# Mutating a helical minibinder against ketosteroid isomerase

The target was a bacterial ketosteroid isomerase.

Target sequence: MHNDLQLIKDLYAAAEGKTLDVEKFVSFFAEDAYVRNVPAEVEFRGADIATVASSMATAFPDVHRELFSTYVTDGVVIVELAIRGTHKGDLVTPTGIIPPTGKTIDVPCCDVFHIEDGKVVSFHCYNAASIMQQQLSRPD

Starting binder sequence: GKKMTFEEAEKRREELLKEYKEAVKKLLEAFGGEESEEFLKLKLALTAEYIEQVKALFREYIKERKQ

The two are predicted to dock like this:
Amino acid sequence: MHNDLQLIKDLYAAAEGKTLDVEKFVSFFAEDAYVRNVPAEVEFRGADIATVASSMATAFPDVHRELFSTYVTDGVVIVELAIRGTHKGDLVTPTGIIPPTGKTIDVPCCDVFHIEDGKVVSFHCYNAASIMQQQLSRPD
Amino acid sequence: GKKMTFEEAEKRREELLKEYKEAVKKLLEAFGGEESEEFLKLKLALTAEYIEQVKALFREYIKERKQ
């Protein structure tokens, strides 16, 4: 449905660092929905989804998602995008916390959303983690 | 009662982070400043604890908004 596209655009807007609305972001998901960071092999279920948006905005207060292409079919929305921002806050990883580097990121990503009854039931994030790591690790 | 604001939740998260950083610092001192395999294993446990504390904090924040 064409409303699925607007739902996803509104979801991304709620996750923008400068206008972050964690409560609104969570509201787009079904109660038992999950977000999967695919290259990191971690999932966030239910209320834990709040930390997806809050952690990203903590590390990158200016985080912005630039949407390039969107494909919509039968309860599935696929978005090709870049995740952009400046590493100004602590970045939480499973192995520790990376203190701010001041470096900019511009990370290619493909997001796949499954939608049922006007709510996201699953969100798979195929972010280019190796590119992000290279960007944060570059010599000055 | 009074609902926790997003700003108050973030202040509490900053306190949890400070506690985590101090715990890691004390752990490293106990290992003589050496990031041995055993130190890194124990640091993983401290990191997992912090992550769970933050999840619990935001679960409470979200729950209050639904009431």

Every structure and every effect on binding described here was predicted by computer, not measured.

## The two helices and the target's acidic side chains

Trial 1 combined F6S/F58D, and according to the prediction the pair made the binder far worse at holding the target. In the starting design, Phe6 on the binder's first helix lay against target Leu20 and Val22, while Phe58 on its second helix rested on target Thr51 and Ser54. The mutant could not be placed on the target with confidence.

Both mutations replaced a large aromatic ring with a small polar group, and aspartate also brought a charge that is costly to bury. Lost packing was the likely cause, though neither mutation could be blamed individually. The starting design remained the current lead.

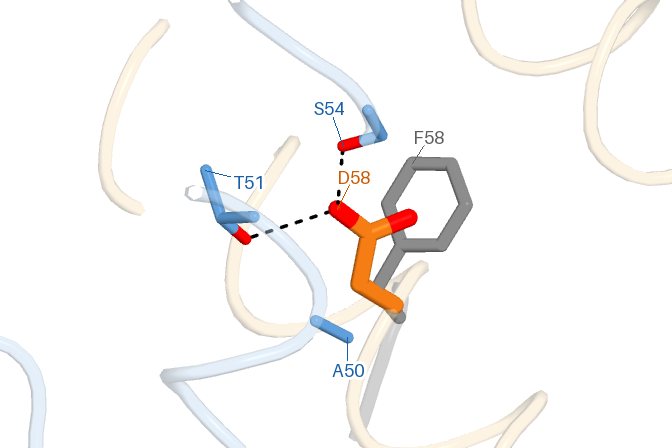
Binder mutation F58D beside target Ala50, Thr51 and Ser54, with the old side chain in gray, the new one in orange and the target's residues in blue. Dashes in these pictures mark polar contacts in a single prediction; a bond that most other predictions lack is treated as absent in the text.

Trial 2 was R65M, which in the model appeared to leave the binder worse at binding the target. Arg65, near the end of the binder's second helix, had both leaned on target Glu23 and formed a salt bridge with it. Methionine was long enough to stay in contact but had no charge to offer, so the missing ion pair probably accounted for the loss. Arginine stayed.

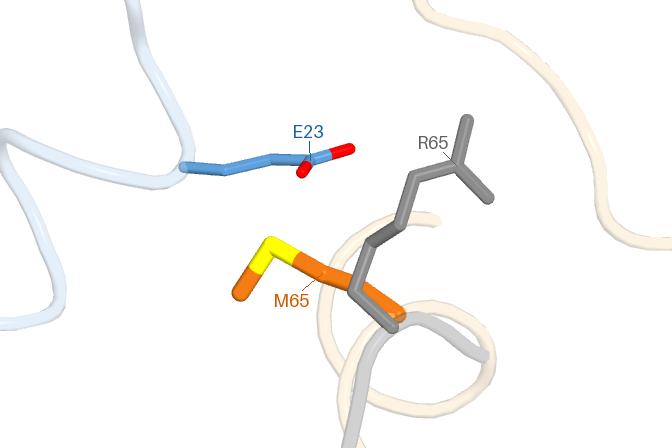
Binder mutation R65M beside target Glu23.

In trial 3, after L17Y, the binder was predicted to hold the target much more loosely than the current lead did. Leu17, on the binder's first helix, had sat against target Asp90 and Ile97, and with tyrosine there no reliable bound arrangement emerged. A plausible reading was that the longer, rigid ring did not fit the space available. The mutation was dropped.

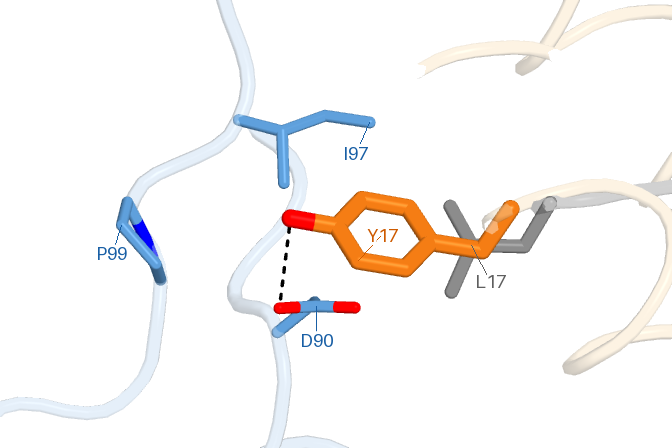
Binder mutation L17Y with target Asp90, Ile97 and Pro99.

The K43N/T47L variant of trial 4 showed essentially unchanged predicted binding. On the binder's second helix, Lys43 had only grazed target Thr95 and Gly96, and asparagine made no lasting contact. Binder Thr47 had rested on target Gly96, whereas leucine spread across Thr95, Gly96 and Ile97. Either both mutations mattered little or their effects cancelled, and neither was kept.

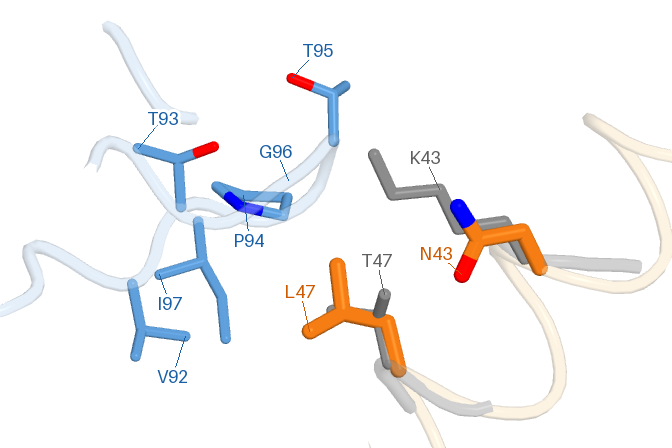
Binder mutations K43N/T47L with the target stretch from Val92 to Ile97.

Trial 5 gave the binder E10H, and this version fell far short of the current lead in computed binding. Glu10, on the binder's first helix, had made only glancing contact with target Thr58, yet the histidine variant had no dependable position on the target. So faint a contact did not explain so large a loss. Glutamate may have helped stabilize the binder's own helix, and it was retained.

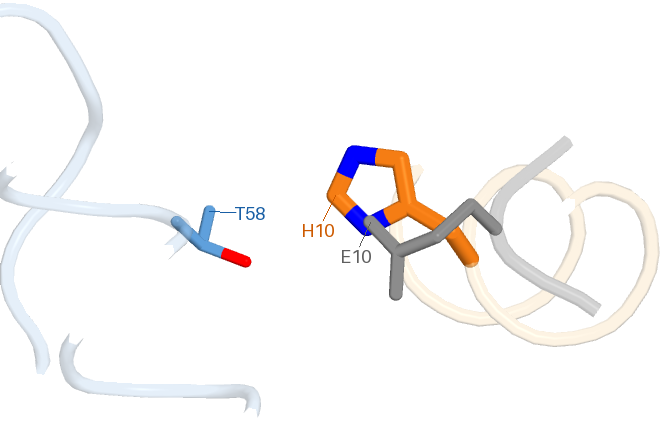
Binder mutation E10H beside target Thr58.

With R65H in trial 6, the modelled interaction lost strength against the current lead. Histidine still touched target Glu23 and even hydrogen-bonded to it, but the salt bridge was gone. Taken with the methionine result, this suggested that in the starting design neither packing nor a hydrogen bond could stand in for a long, positively charged side chain. The mutation was discarded.

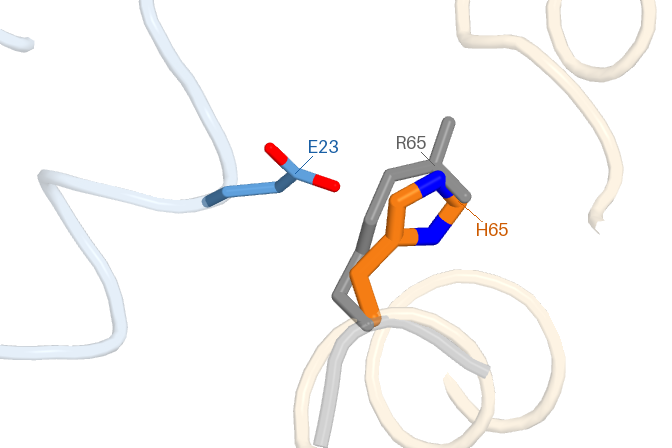
Binder mutation R65H beside target Glu23.

Trial 7 was R13Q, which according to the prediction made the binder far worse at holding the target. Binder Arg13, a helical turn from Glu10, had likewise just brushed target Thr58, and the model could not settle on a placement for the glutamine variant. Again the contacts gave little explanation. Opposite charges a turn apart can stabilize a helix, which might account for both results, but that was only a guess. Arg13 stayed.

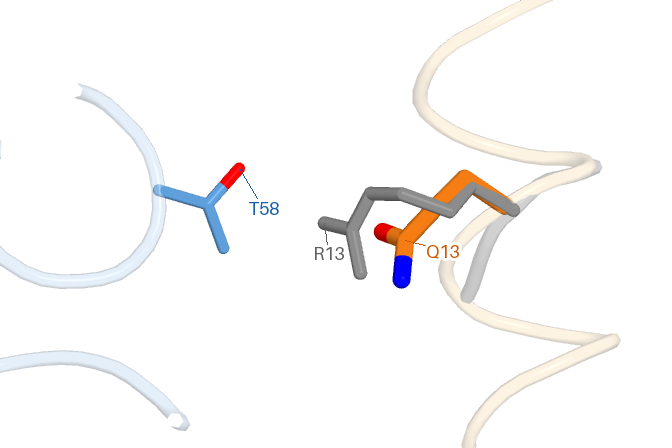
Binder mutation R13Q near target Thr58, with the variant overlaid on the earlier design's pose.

## Around target Asp90 and Asp48

Trial 8 paired K21Y/L44T, which in the model appeared to leave the binder better at binding the target. On the binder's first helix, Lys21 had formed a salt bridge with Asp90 in a target loop, whereas tyrosine hydrogen-bonded to that aspartate and also lay against it. On the second helix, binder Leu44 had pressed on target Thr95, and the smaller threonine only skimmed Pro94 and Thr95.

Tyrosine's combination of a hydrogen-bond donor and a broad ring could have suited this loop better than a flexible lysine did. The mutations arrived together, however, so the credit could not be assigned. Both were carried into the new current lead.

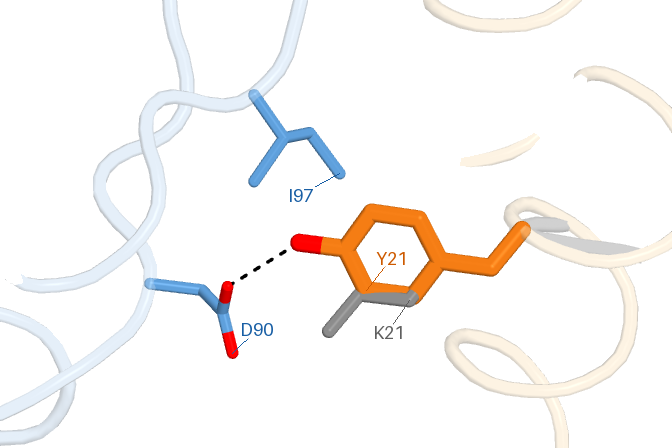
Binder mutation K21Y with target Asp90 and Ile97.

After K55H in trial 9, the binder was expected to hold the target more loosely than the current lead did. Lys55, on the binder's second helix, had lain along target Phe44 and Asp48. Histidine kept those neighbors and added packing and a hydrogen bond with target Thr51, so the contacts alone did not explain the decline. Perhaps lysine's positive charge was useful near the acidic Asp48 even without a salt bridge, since histidine is mostly neutral. Lysine was kept.

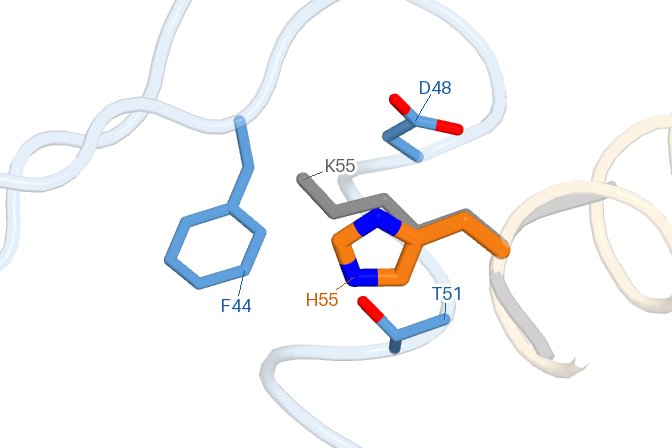
Binder mutation K55H with target Phe44, Asp48 and Thr51.

The L17T variant of trial 10 showed improved predicted binding and became the current lead. Threonine only lightly touched target Asp90 and Ile97, where leucine had been in firm contact. The gains appeared elsewhere, as binder Tyr21 reached target Ile97 and binder Thr47 reached target Pro94. A smaller side chain may have let this part of the target settle closer, which would also fit the large loss with bulky tyrosine at the same position.

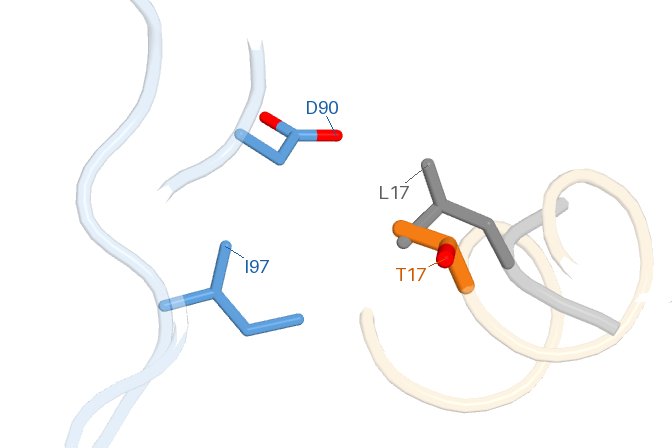
Binder mutation L17T with target Asp90 and Ile97.

## Aromatic side chains at the interface and its margins

Trial 11 gave the binder Y61F, which roughly matched the current lead in computed binding. Tyr61, on the binder's second helix, had no persistent contact with the target, and phenylalanine merely brushed target Val22. The hydroxyl seemed to matter little at this marginal position, and the mutation was not adopted.

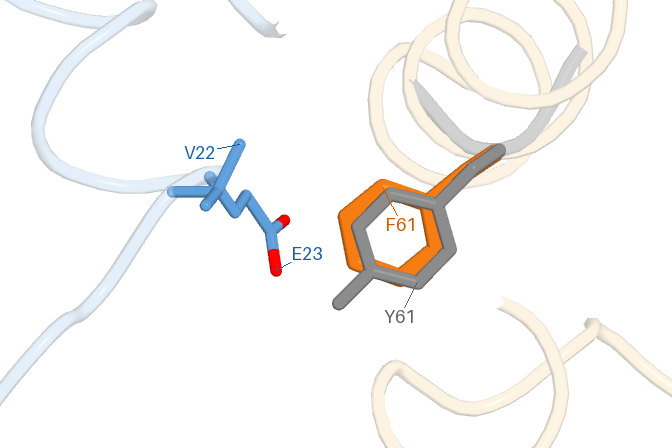
Binder mutation Y61F with target Val22 and Glu23.

With Y20W in trial 12, the modelled interaction gained strength over the current lead. Tyr20, on the binder's first helix, had rested on target Ile97. Tryptophan covered both Ile97 and the adjacent Gly96, and binder Thr17 now sat more firmly against target Asp90. Glycine has no side chain to shield its backbone, so the broad indole ring plausibly found a flat surface to lie on. This variant became the current lead.

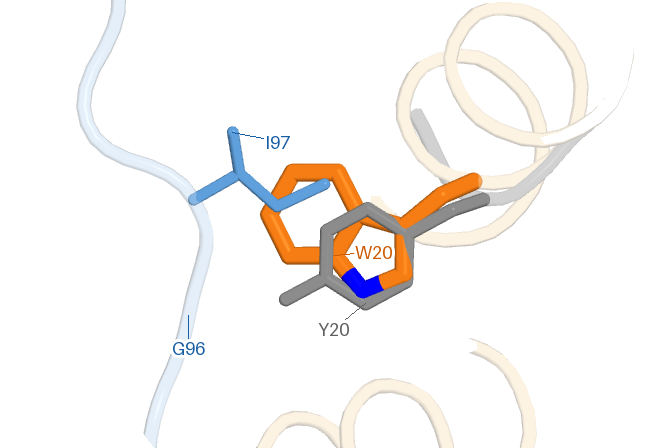
Binder mutation Y20W with target Gly96 and Ile97.

Trial 13 was Y50F, and according to the prediction it made the binder no better or worse at holding the target. Tyr50, on the binder's second helix, by now contacted target Val92 and Ile97, and phenylalanine did the same. Against these nonpolar side chains the ring apparently did the work, with little help from the hydroxyl. Tyrosine stayed in place.

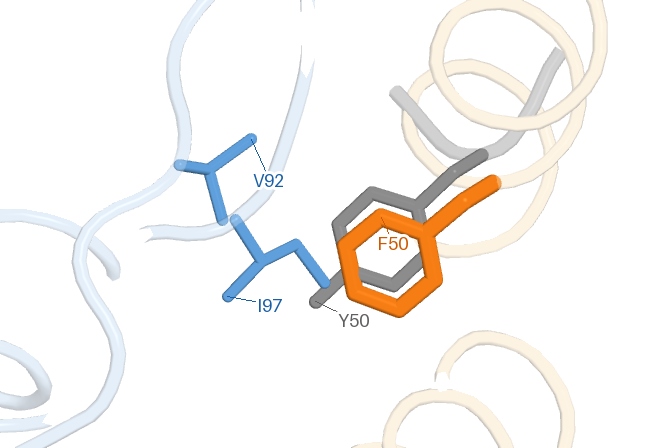
Binder mutation Y50F with target Val92 and Ile97.

In trial 14, F31H appeared to leave modelled binding about where it was. Neither phenylalanine nor histidine at this position on the binder's first helix made sustained contact with the target, which probably explained the indifference. The current lead was unchanged.

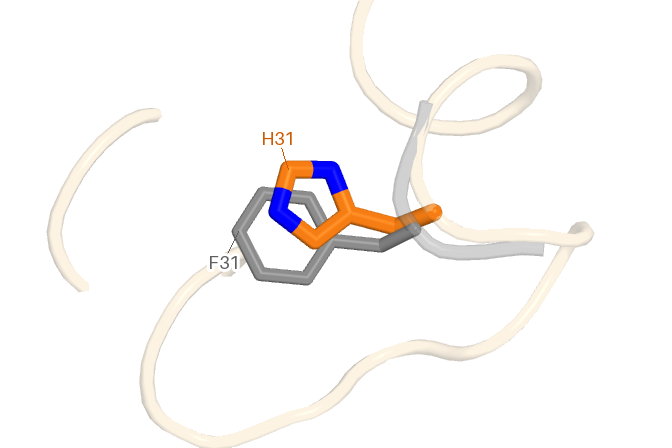
Binder mutation F31H, with no target residue near enough to be drawn.

## Polar surfaces on the target's helices and loop

After V54H in trial 15, the binder was predicted to hold on about as tightly as the current lead did. Val54, on the binder's second helix, had scarcely reached target Thr51. Histidine made fuller contact with target Thr51 and Ser55, and binder Phe58 picked up target Ala50. The added packing may have been offset by the cost of taking a polar ring out of water. Valine was retained.

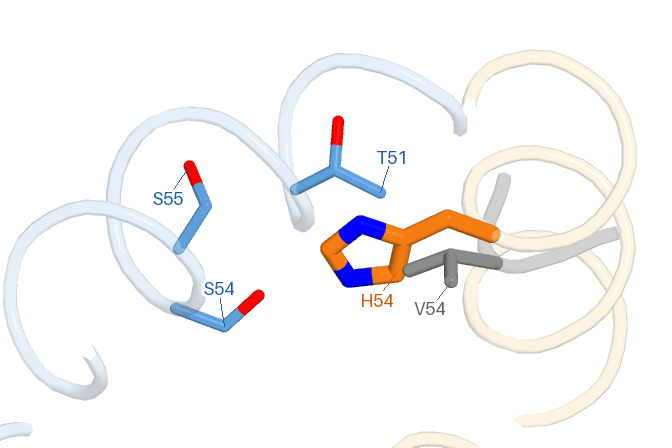
Binder mutation V54H with target Thr51, Ser54 and Ser55.

The Y21F variant of trial 16 showed about the same predicted binding as the current lead. Binder Tyr21 had hydrogen-bonded to target Asp90 while lying against both Asp90 and Ile97. Phenylalanine let go of Asp90, stayed on Ile97 and gained target Pro99. The hydrogen bond therefore seemed dispensable, or at least replaceable by nonpolar packing. Tyrosine was kept.

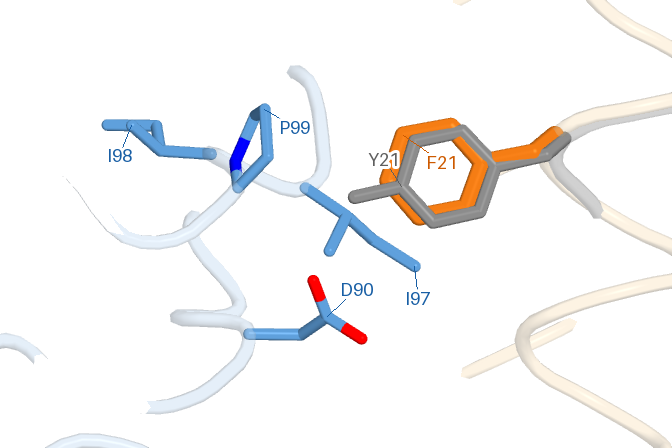
Binder mutation Y21F with target Asp90, Ile97, Ile98 and Pro99.

Trial 17 gave the binder R13Q/R65Q, which underperformed the current lead in computed binding and was not kept. Binder Arg13 by this stage rested against target Thr58, and glutamine barely maintained that contact. Binder Arg65 touched target Glu23 without its earlier salt bridge, and glutamine preserved the touch.

Looser packing on Thr58 or the loss of positive charge could have contributed, but the two mutations could not be separated. Unlike R13Q alone in the starting design, this variant still had a defined interface, perhaps because the mutations accepted since then helped anchor it.

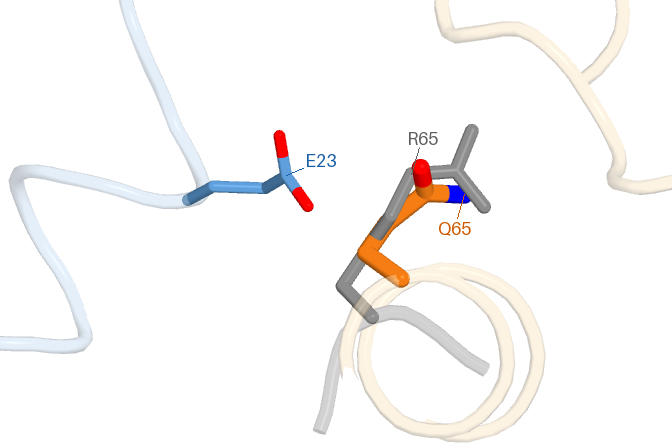
Binder mutation R65Q beside target Glu23.

## The interface as a whole

The best design was the one from trial 12, carrying L17T/Y20W/K21Y/L44T. It was predicted to bind far better than the starting design, and its interface was modelled with confidence.

Final binder sequence: GKKMTFEEAEKRREELTKEWYEAVKKLLEAFGGEESEEFLKLKTALTAEYIEQVKALFREYIKERKQ

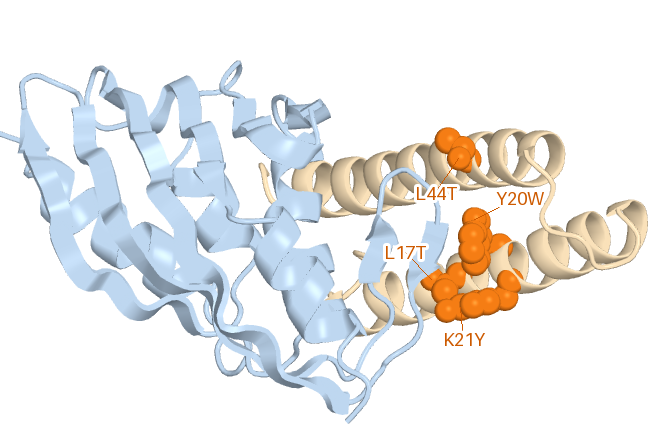
The whole final complex, with the target in pale blue, the binder in pale orange and the side chains that differ from the start as orange spheres.

Against the target stretch from Asp90 to Ile97, the predictions favored a small side chain beside large aromatic ones on the binder's first helix: threonine at 17, tryptophan at 20, and tyrosine or phenylalanine at 21. The second helix completed this patch, with binder Thr47 on target Pro94 to Gly96, tyrosine or phenylalanine at binder position 50 on target Val92 and Ile97, and binder Ile51, which was never varied, on target Val92. Binder Thr44 was never assessed on its own.

Elsewhere, the predictions favored keeping the binder's original residues. These included Lys55 by target Phe44 and Asp48, Arg65 by target Glu23, and Glu10 and Arg13 near target Thr58. They also included Phe6 on target Leu20 and Val22 and Phe58 on target Thr51 and Ser54, although those rings were tested only together. Binder Arg59 formed a salt bridge with target Asp48, and binder Ile62 nestled among target Glu23, Val26, Ala47 and Ala50, but neither was mutated.

The predictions argued against a bulky ring at binder position 17, against replacing both Phe6 and Phe58 with small polar residues, and against removing the binder's charges at 10, 13, 55 or 65. They did not reward extra contacts for their own sake, as the histidines at binder positions 54 and 55 showed. They favored broad aromatic packing around target Gly96 and Ile97, with enough room beside the rings for the two surfaces to meet.